Q: A tryptophan on a strand of the ribosomal silencing factor RsfS, from a Rhodospirillaceae bacterium, stands out in this site. How does a nanobody fit around it?

The target is: MSEILRDAALKVLDERKAENISLIDLSSCSALTDTMIVASGGSARQLGALSGYLRDAFSKLGHKGIRIEGLPQGDWVLVDAGDVIIHLFRPEVRNYYQIEEIWDKKESV

The starting nanobody is: QVQLVESGGGLVQAGGSLRLSCAASGRTFSILLMGWFRQAPGKERDIVAAIETTVGLTYYADSVKGRFTISRDNAKNTVYLQMNSLKPEDTAVYYCNAASTDGDTGSFYNSWGQGTQVTVSS

Co-folded model of the target and the binder:
Amino acid sequence: MSEILRDAALKVLDERKAENISLIDLSSCSALTDTMIVASGGSARQLGALSGYLRDAFSKLGHKGIRIEGLPQGDWVLVDAGDVIIHLFRPEVRNYYQIEEIWDKKESV
Amino acid sequence: QVQLVESGGGLVQAGGSLRLSCAASGRTFSILLMGWFRQAPGKERDIVAAIETTVGLTYYADSVKGRFTISRDNAKNTVYLQMNSLKPEDTAVYYCNAASTDGDTGSFYNSWGQGTQVTVSS
Repeated sequence: MSEILRDAALKVLDERKAENISLIDLSSCSALTDTMIVASGGSARQLGALSGYLRDAFSKLGHKGIRIEGLPQGDWVLVDAGDVIIHLFRPEVRNYYQIEEIWDKKESV
Repeated sequence: QVQLVESGGGLVQAGGSLRLSCAASGRTFSILLMGWFRQAPGKERDIVAAIETTVGLTYYADSVKGRFTISRDNAKNTVYLQMNSLKPEDTAVYYCNAASTDGDTGSFYNSWGQGTQVTVSS
């Protein structure tokens, strides 16, 4: 099931031109979440739209109860689908916290 | 909107340990990341360690790996930095940081604590 949600999320992100997509396998270090996805978008409006497309895609798969944080501002948007967690960033936010180093360096929890 | 309250700094001899604490408070916020930065006199503020809040992924600067441990108490919105095997070069003001969103407006905030001095004597 989580692979289906993961693949649907990746498809949305790719079709809607999200950038710098990173996929982090959490199945060995999280009991609740199997996959984390990190991606960037060029504008807050794009991040808001991406989050809506993700919710819609998950709903079509019968998955409801998606938690979305960071709207309407849209600088850092969290889409929490339980088994899959997606972080969407404006590039300047991602760079400010050195997010590339944190998210690209998998660590045991 | 998030208020950060730090504690645990002080003077310690080389080889010693300190535990820093940072409690986050405020209404209607979601914290996405908490971390510790440090600034020695005449230096830039550098990241020391960070923890993201969904699954607890951590990051450590190379200079502290194996000596420092960041951890989080979700129930209290508190992050800790356990600092072991302290060296004189760890002397700095340590700042807690949080990246958060306002649950009502979605506004993004980059919040800092007041800083706590850590001094490691030889």

A: That tryptophan, the target's Trp76, meets Leu32 and Leu33 of the binder's CDR1 loop and Ala99 and Phe108 of its CDR3. Numbering runs sequentially along each chain, with no antibody scheme. Every structure and effect on binding here comes from computation, and none has been measured.

Q: What does G106R/N110R do in CDR3?

A: This candidate is predicted to bind worse, so the starting design stays. The binder's Gly106 originally grazes the target loop from Gly70 to Gln73, and its Asn110 hydrogen-bonds to target Tyr96 and Tyr97. With the arginines there is no reliable pose. Their bulk or charge may be responsible, but neither can be singled out.

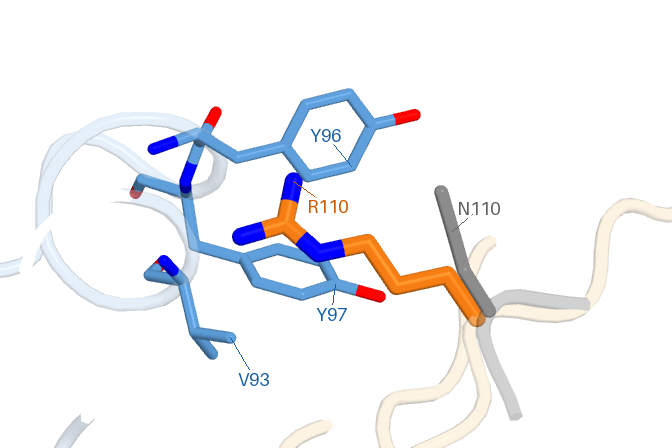
N110R, laid onto the earlier pose near target Val93, Tyr96 and Tyr97, with the old side chain gray, the new one orange and target residues blue. These views use one predicted model apiece and draw its polar contacts as dashes; the text goes by what most predictions agree on, which may be fewer bonds.

Q: And T54V/Y59K/G106M?

A: The set is predicted to be harmful and is dropped. In CDR2, Thr54 rests against target Leu78 and Ile85, while Tyr59 hydrogen-bonds to target Glu101 and lies against Ile102 and Lys105. Losing that ring could matter, but the candidate cannot be placed with confidence.

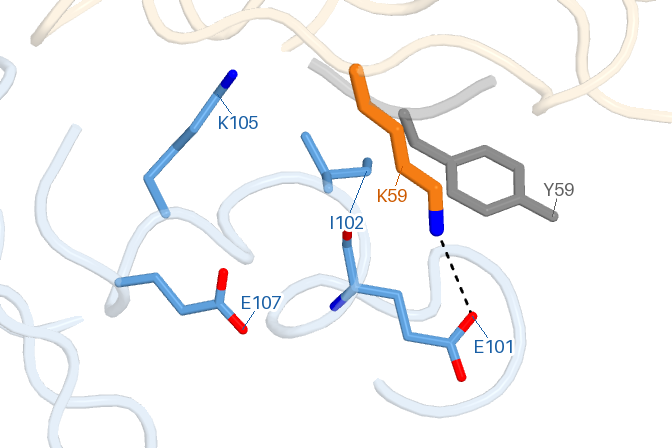
Y59K beside target Glu101, Ile102, Lys105 and Glu107.

Q: What about T101V alone?

A: It is predicted to be helpful and gives the best design so far. In CDR3, Val101 keeps the threonine's contact with target Gly70 and adds Glu69. Valine has a similar shape with a methyl in place of the hydroxyl, so this spot seems to prefer nonpolar packing.

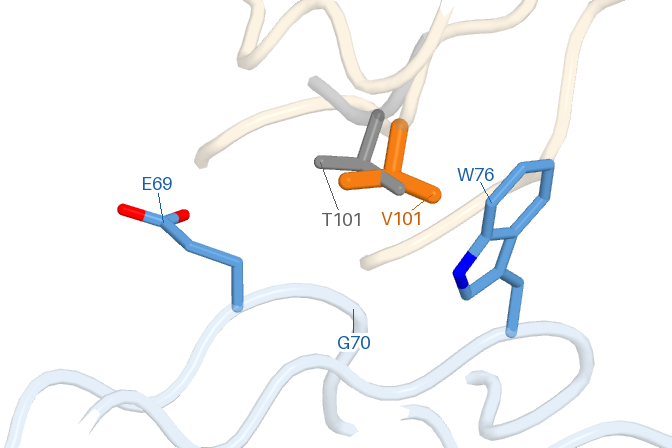
T101V with target Glu69, Gly70 and Trp76.

Q: How does E52R/A98P fare on top of that?

A: It is predicted to bind far worse and is discarded. Beforehand, Glu52 in CDR2 leans on target Trp103, and Ala98 in CDR3 brushes target Tyr97. No dependable pose emerges afterwards. Arginine might crowd the interface, or proline might distort the base of CDR3.

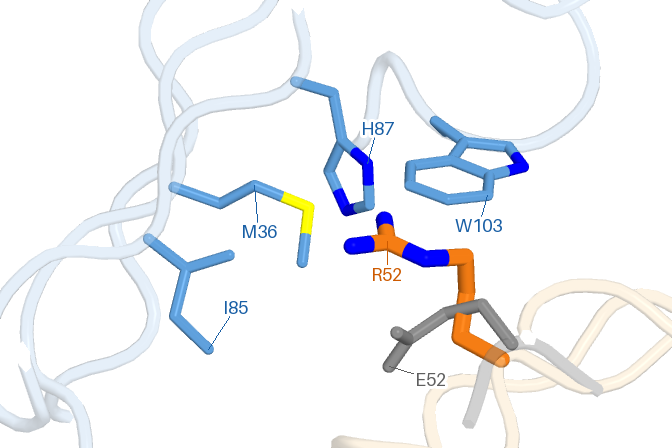
E52R, laid onto the earlier pose among target Met36, Ile85, His87 and Trp103.

Q: What comes of L32F/N110P?

A: Predicted binding improves, and both replacements are carried forward. Like the leucine, binder Phe32 contacts target Trp76 and Leu78, but its broader ring also reaches Glu69. Binder Pro110 gives up the asparagine's hydrogen bonds while still lying against target Tyr96 and Tyr97, and binder Asn97 gains a hydrogen bond to Tyr97. Either replacement could supply the benefit.

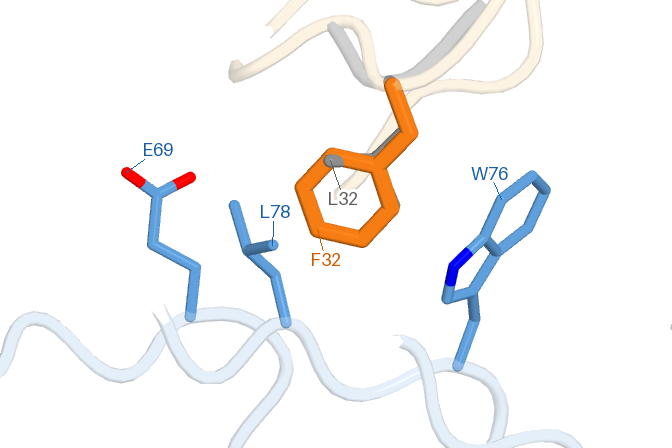
L32F with target Glu69, Trp76 and Leu78.

Q: And P110G?

A: That is predicted to be harmful, so proline stays. Glycine loses the packing against target Tyr96 and only skims Tyr97. The proline ring probably supplies useful surface, and may also steady the loop.

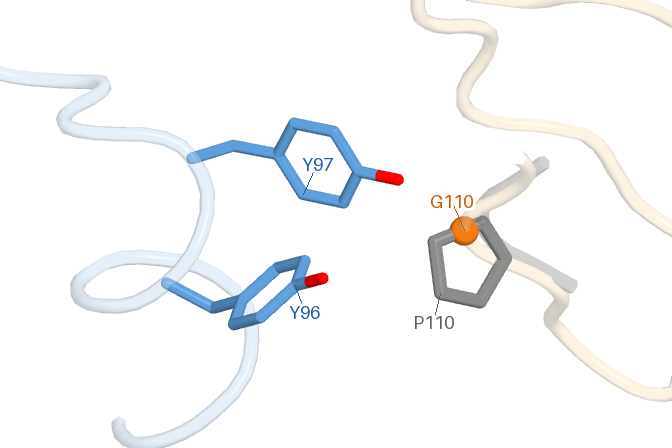
P110G beside target Tyr96 and Tyr97.

Q: What happens with F32N/N97D/S107K?

A: This candidate is predicted to bind worse and is set aside. The small, polar Asn32 holds none of the phenylalanine's contacts steadily. Binder Asp97 still touches target Tyr97 but loses the hydrogen bond, and binder Lys107 merely grazes target Gln73 and Asp75. The losses at 32 and 97 are both plausible causes.

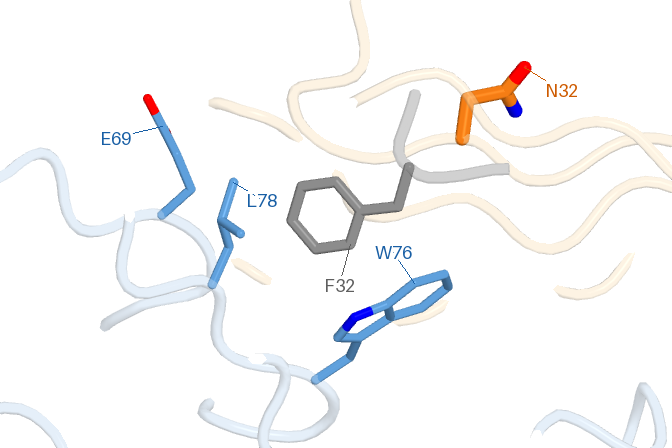
F32N with target Glu69, Trp76 and Leu78.

Q: How about S30Y/A50V?

A: The pair is predicted to be harmless, but offers no gain and is not kept. In CDR1, Tyr30 trades the serine's hydrogen bond to target Glu69 for packing against Glu69 and Leu78. In CDR2, Val50 reaches target Ile102, where alanine has no steady contact. Gains and losses may cancel.

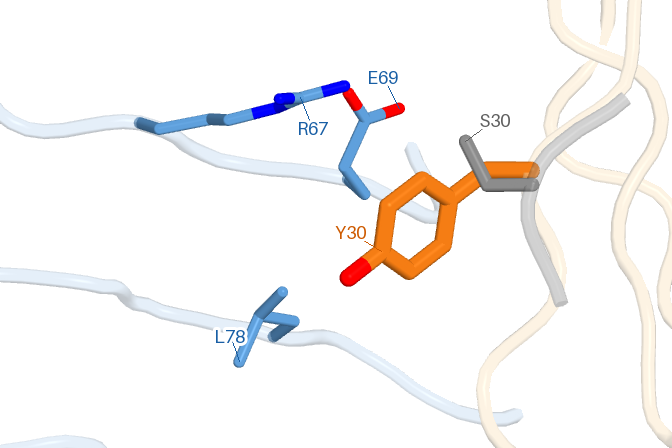
S30Y near target Arg67, Glu69 and Leu78.

Q: And S30L/F32V?

A: Binding is predicted to be far worse, so neither stays. Binder Leu30 cannot make the serine's hydrogen bond to target Glu69, and Val32 keeps only target Trp76. Binder Thr54 also loses target Leu78 and Ile85, suggesting a looser fit across the strands.

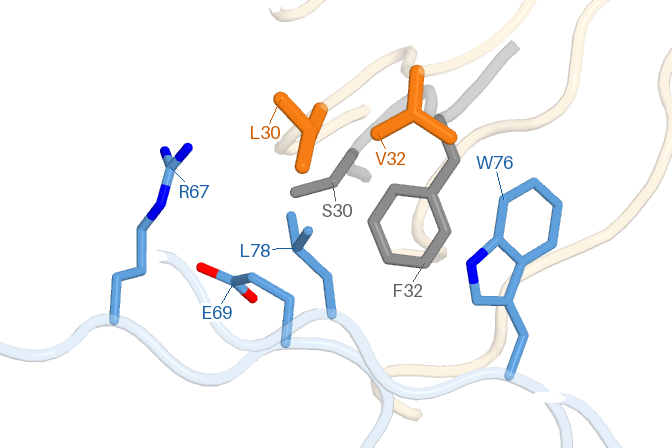
F32V and S30L with target Arg67, Glu69, Trp76 and Leu78.

Q: What does F32I/D104N/P110W do?

A: It is predicted to be very harmful and is rejected. Binder Ile32 retains target Trp76 but loses Glu69 and Leu78. The bulky Trp110 meets target Tyr96 and Ile99 while leaving Tyr97, which binder Asn97 also loses. Binder position 104 gives up just a faint touch on target Pro72, so the other replacements seem likelier causes.

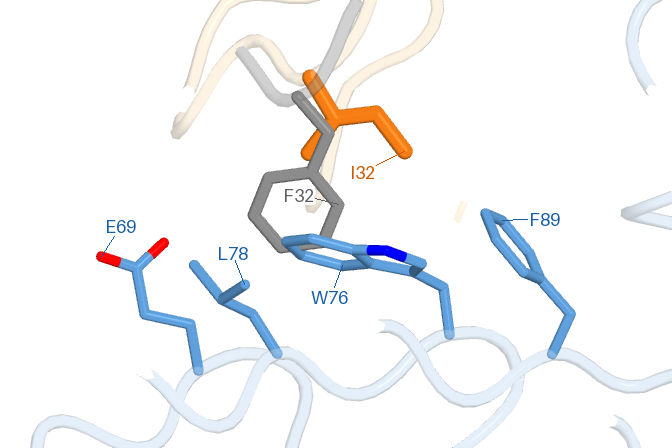
F32I among target Glu69, Trp76, Leu78 and Phe89.

Q: What about I51L/T54V/A99G?

A: This candidate is predicted to bind better and becomes the best design so far. Binder position 51 has no steady contact either way. Val54 meets target Leu78 and Ile85 as threonine does, and may suit those hydrophobic partners better. Gly99 surrenders alanine's packing against target Trp76 and Tyr97, but its backbone and that of binder Ala98 now hydrogen-bond to Tyr97. Removing the methyl may let the backbone approach, though no replacement is isolated here.

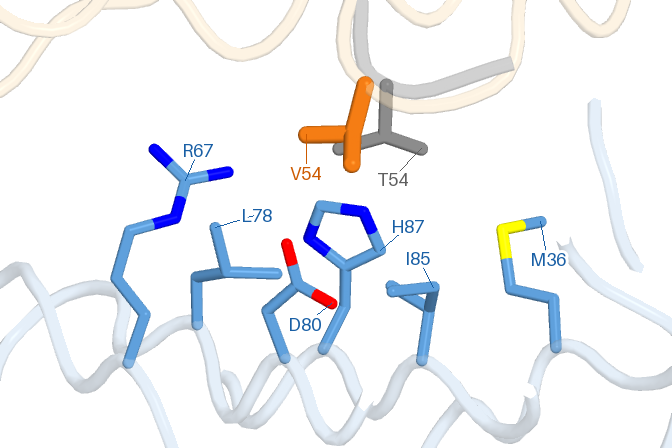
T54V with nearby target residues, including Leu78, Asp80, Ile85 and His87.

Q: And S107Q?

A: Predicted binding is about the same, and serine stays. The longer glutamine settles against target Gln73, which serine only brushes, but that extra polar contact apparently adds little.

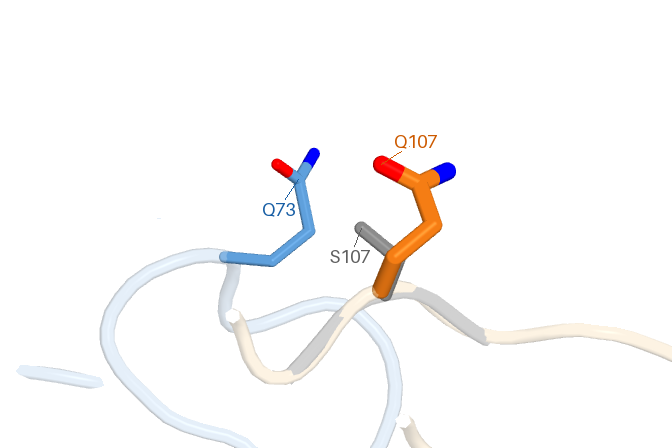
S107Q beside target Gln73.

Q: How does V55A/G99W/D104M turn out?

A: It is predicted to bind far worse and is dropped. In CDR2, Ala55 loses valine's packing against target Leu26, Thr33 and Ile85, making a backbone hydrogen bond to the target's Ser30 instead. Binder Trp99 touches target Tyr97 without glycine's hydrogen bond, while Met104 remains peripheral. The whole pose shifts, perhaps because one hydrophobic anchor shrinks while a tight spot is overfilled.

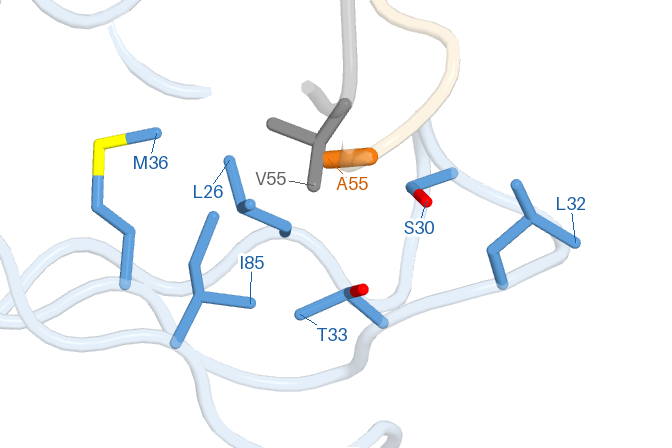
V55A with target Leu26, Ser30, Leu32, Thr33, Met36 and Ile85.

Q: What comes of N97T/G103R?

A: The pair is predicted to be helpful, and both are kept. Binder Thr97 preserves the hydrogen bond and packing with target Tyr97. Arg103 just skims target Leu71, where glycine has no steady contact. Elsewhere, framework Phe37 and Ile47 gain target Tyr97 and Ile99 respectively, and binder Phe108 gains a backbone hydrogen bond to target Asp75. Other contacts lapse, so the source of the benefit is unclear.

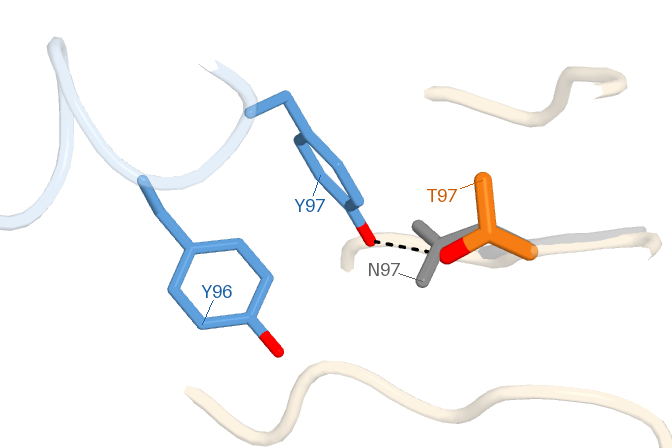
N97T beside target Tyr96 and Tyr97.

Q: And T105E?

A: This replacement is predicted to be harmful, so threonine remains. The backbone hydrogen bond from this CDR3 position to target Gln73 survives, leaving no local explanation. Farther away, the losses include the salt bridge between binder Lys65 and target Glu107.

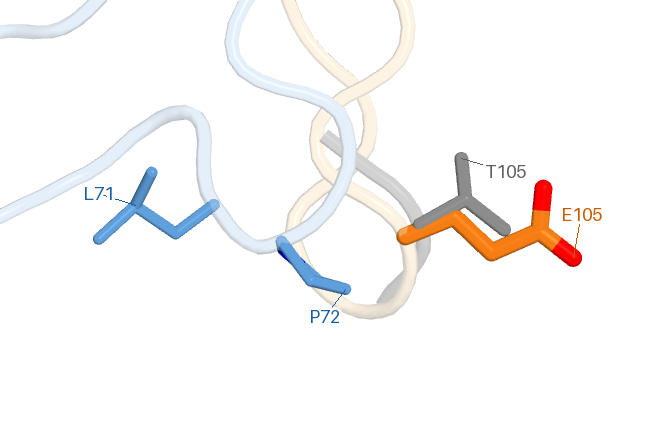
T105E near target Leu71 and Pro72.

Q: What does S30K/G106S/S107P do?

A: Much worse binding is predicted, and the set is discarded. Binder Lys30 loses the hydrogen bond to target Glu69 and brings a positive charge near target Arg67. Binder Gly106 lightly follows the target loop from Gly70 to Asp75, whereas Ser106 grazes only Gln73 and Pro107 has no steady contact. Repulsion and a reshaped CDR3 could both contribute.

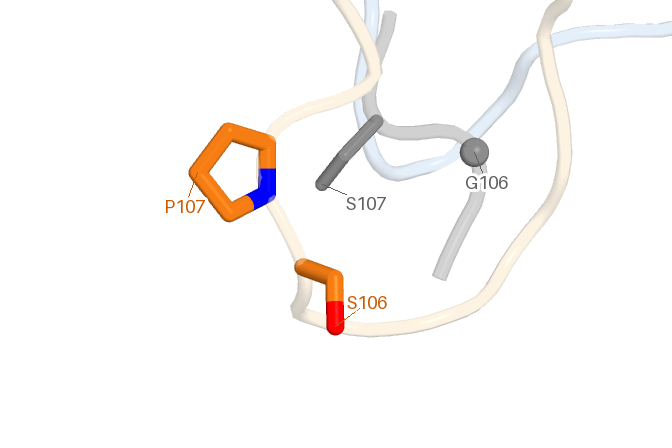
G106S and S107P, with the old binder laid onto the new pose and no target residue close enough to draw.

Q: What about F32I by itself?

A: It is predicted to be very harmful, so phenylalanine stays. Isoleucine again keeps target Trp76 and loses Glu69 and Leu78, and binder Phe108 loses its hydrogen bond to target Asp75. Here position 32 is isolated, and the inference is that hydrophobicity is not enough without the ring's reach and shape.

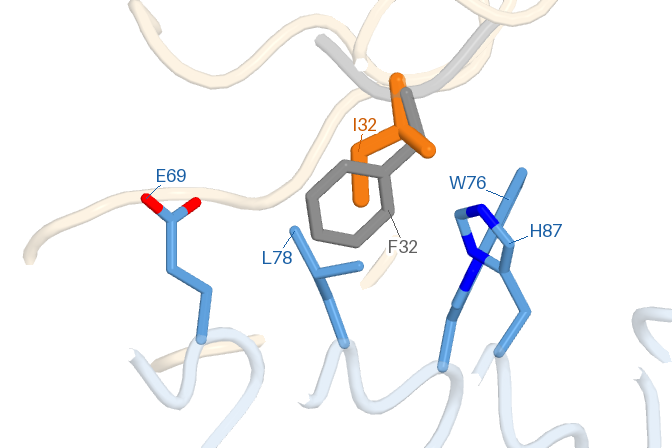
F32I with target Glu69, Trp76, Leu78 and His87.

Q: Which design is best overall?

A: The one carrying L32F/I51L/T54V/N97T/A99G/T101V/G103R/N110P. It is predicted to bind far better than the start, with a confidently modelled interface.

Its sequence is: QVQLVESGGGLVQAGGSLRLSCAASGRTFSIFLMGWFRQAPGKERDIVAALETVVGLTYYADSVKGRFTISRDNAKNTVYLQMNSLKPEDTAVYYCTAGSVDRDTGSFYPSWGQGTQVTVSS

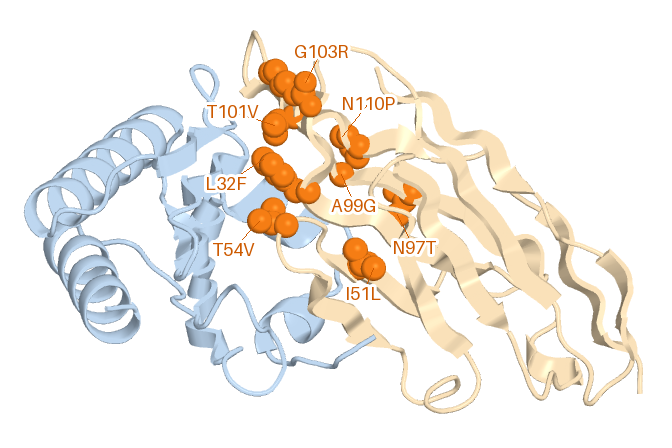
The whole final complex, with the target pale blue, the binder pale orange and side chains that differ from the start as orange spheres.

Q: So what does this target want from a binder?

A: The predictions favor phenylalanine at binder position 32, spanning target Glu69, Trp76 and Leu78, valine at 101 against target Gly70, and proline over glycine at 110 beside target Tyr96. Single replacements support each of these.

With less certainty, because the replacements come in groups, they favor valines at binder 54 and 55 on the hydrophobic patch around target Ile85. They also favor threonine at 97 and glycine at 99, which hydrogen-bond to target Tyr97.

They disfavor isoleucine at 32 and glutamate at 105, along with combinations that put valine or asparagine at 32, bulk at 99, a positive charge at 30, or a side chain on Gly106. Extra contact at the rim, as with glutamine at 107, brings no predicted gain by itself.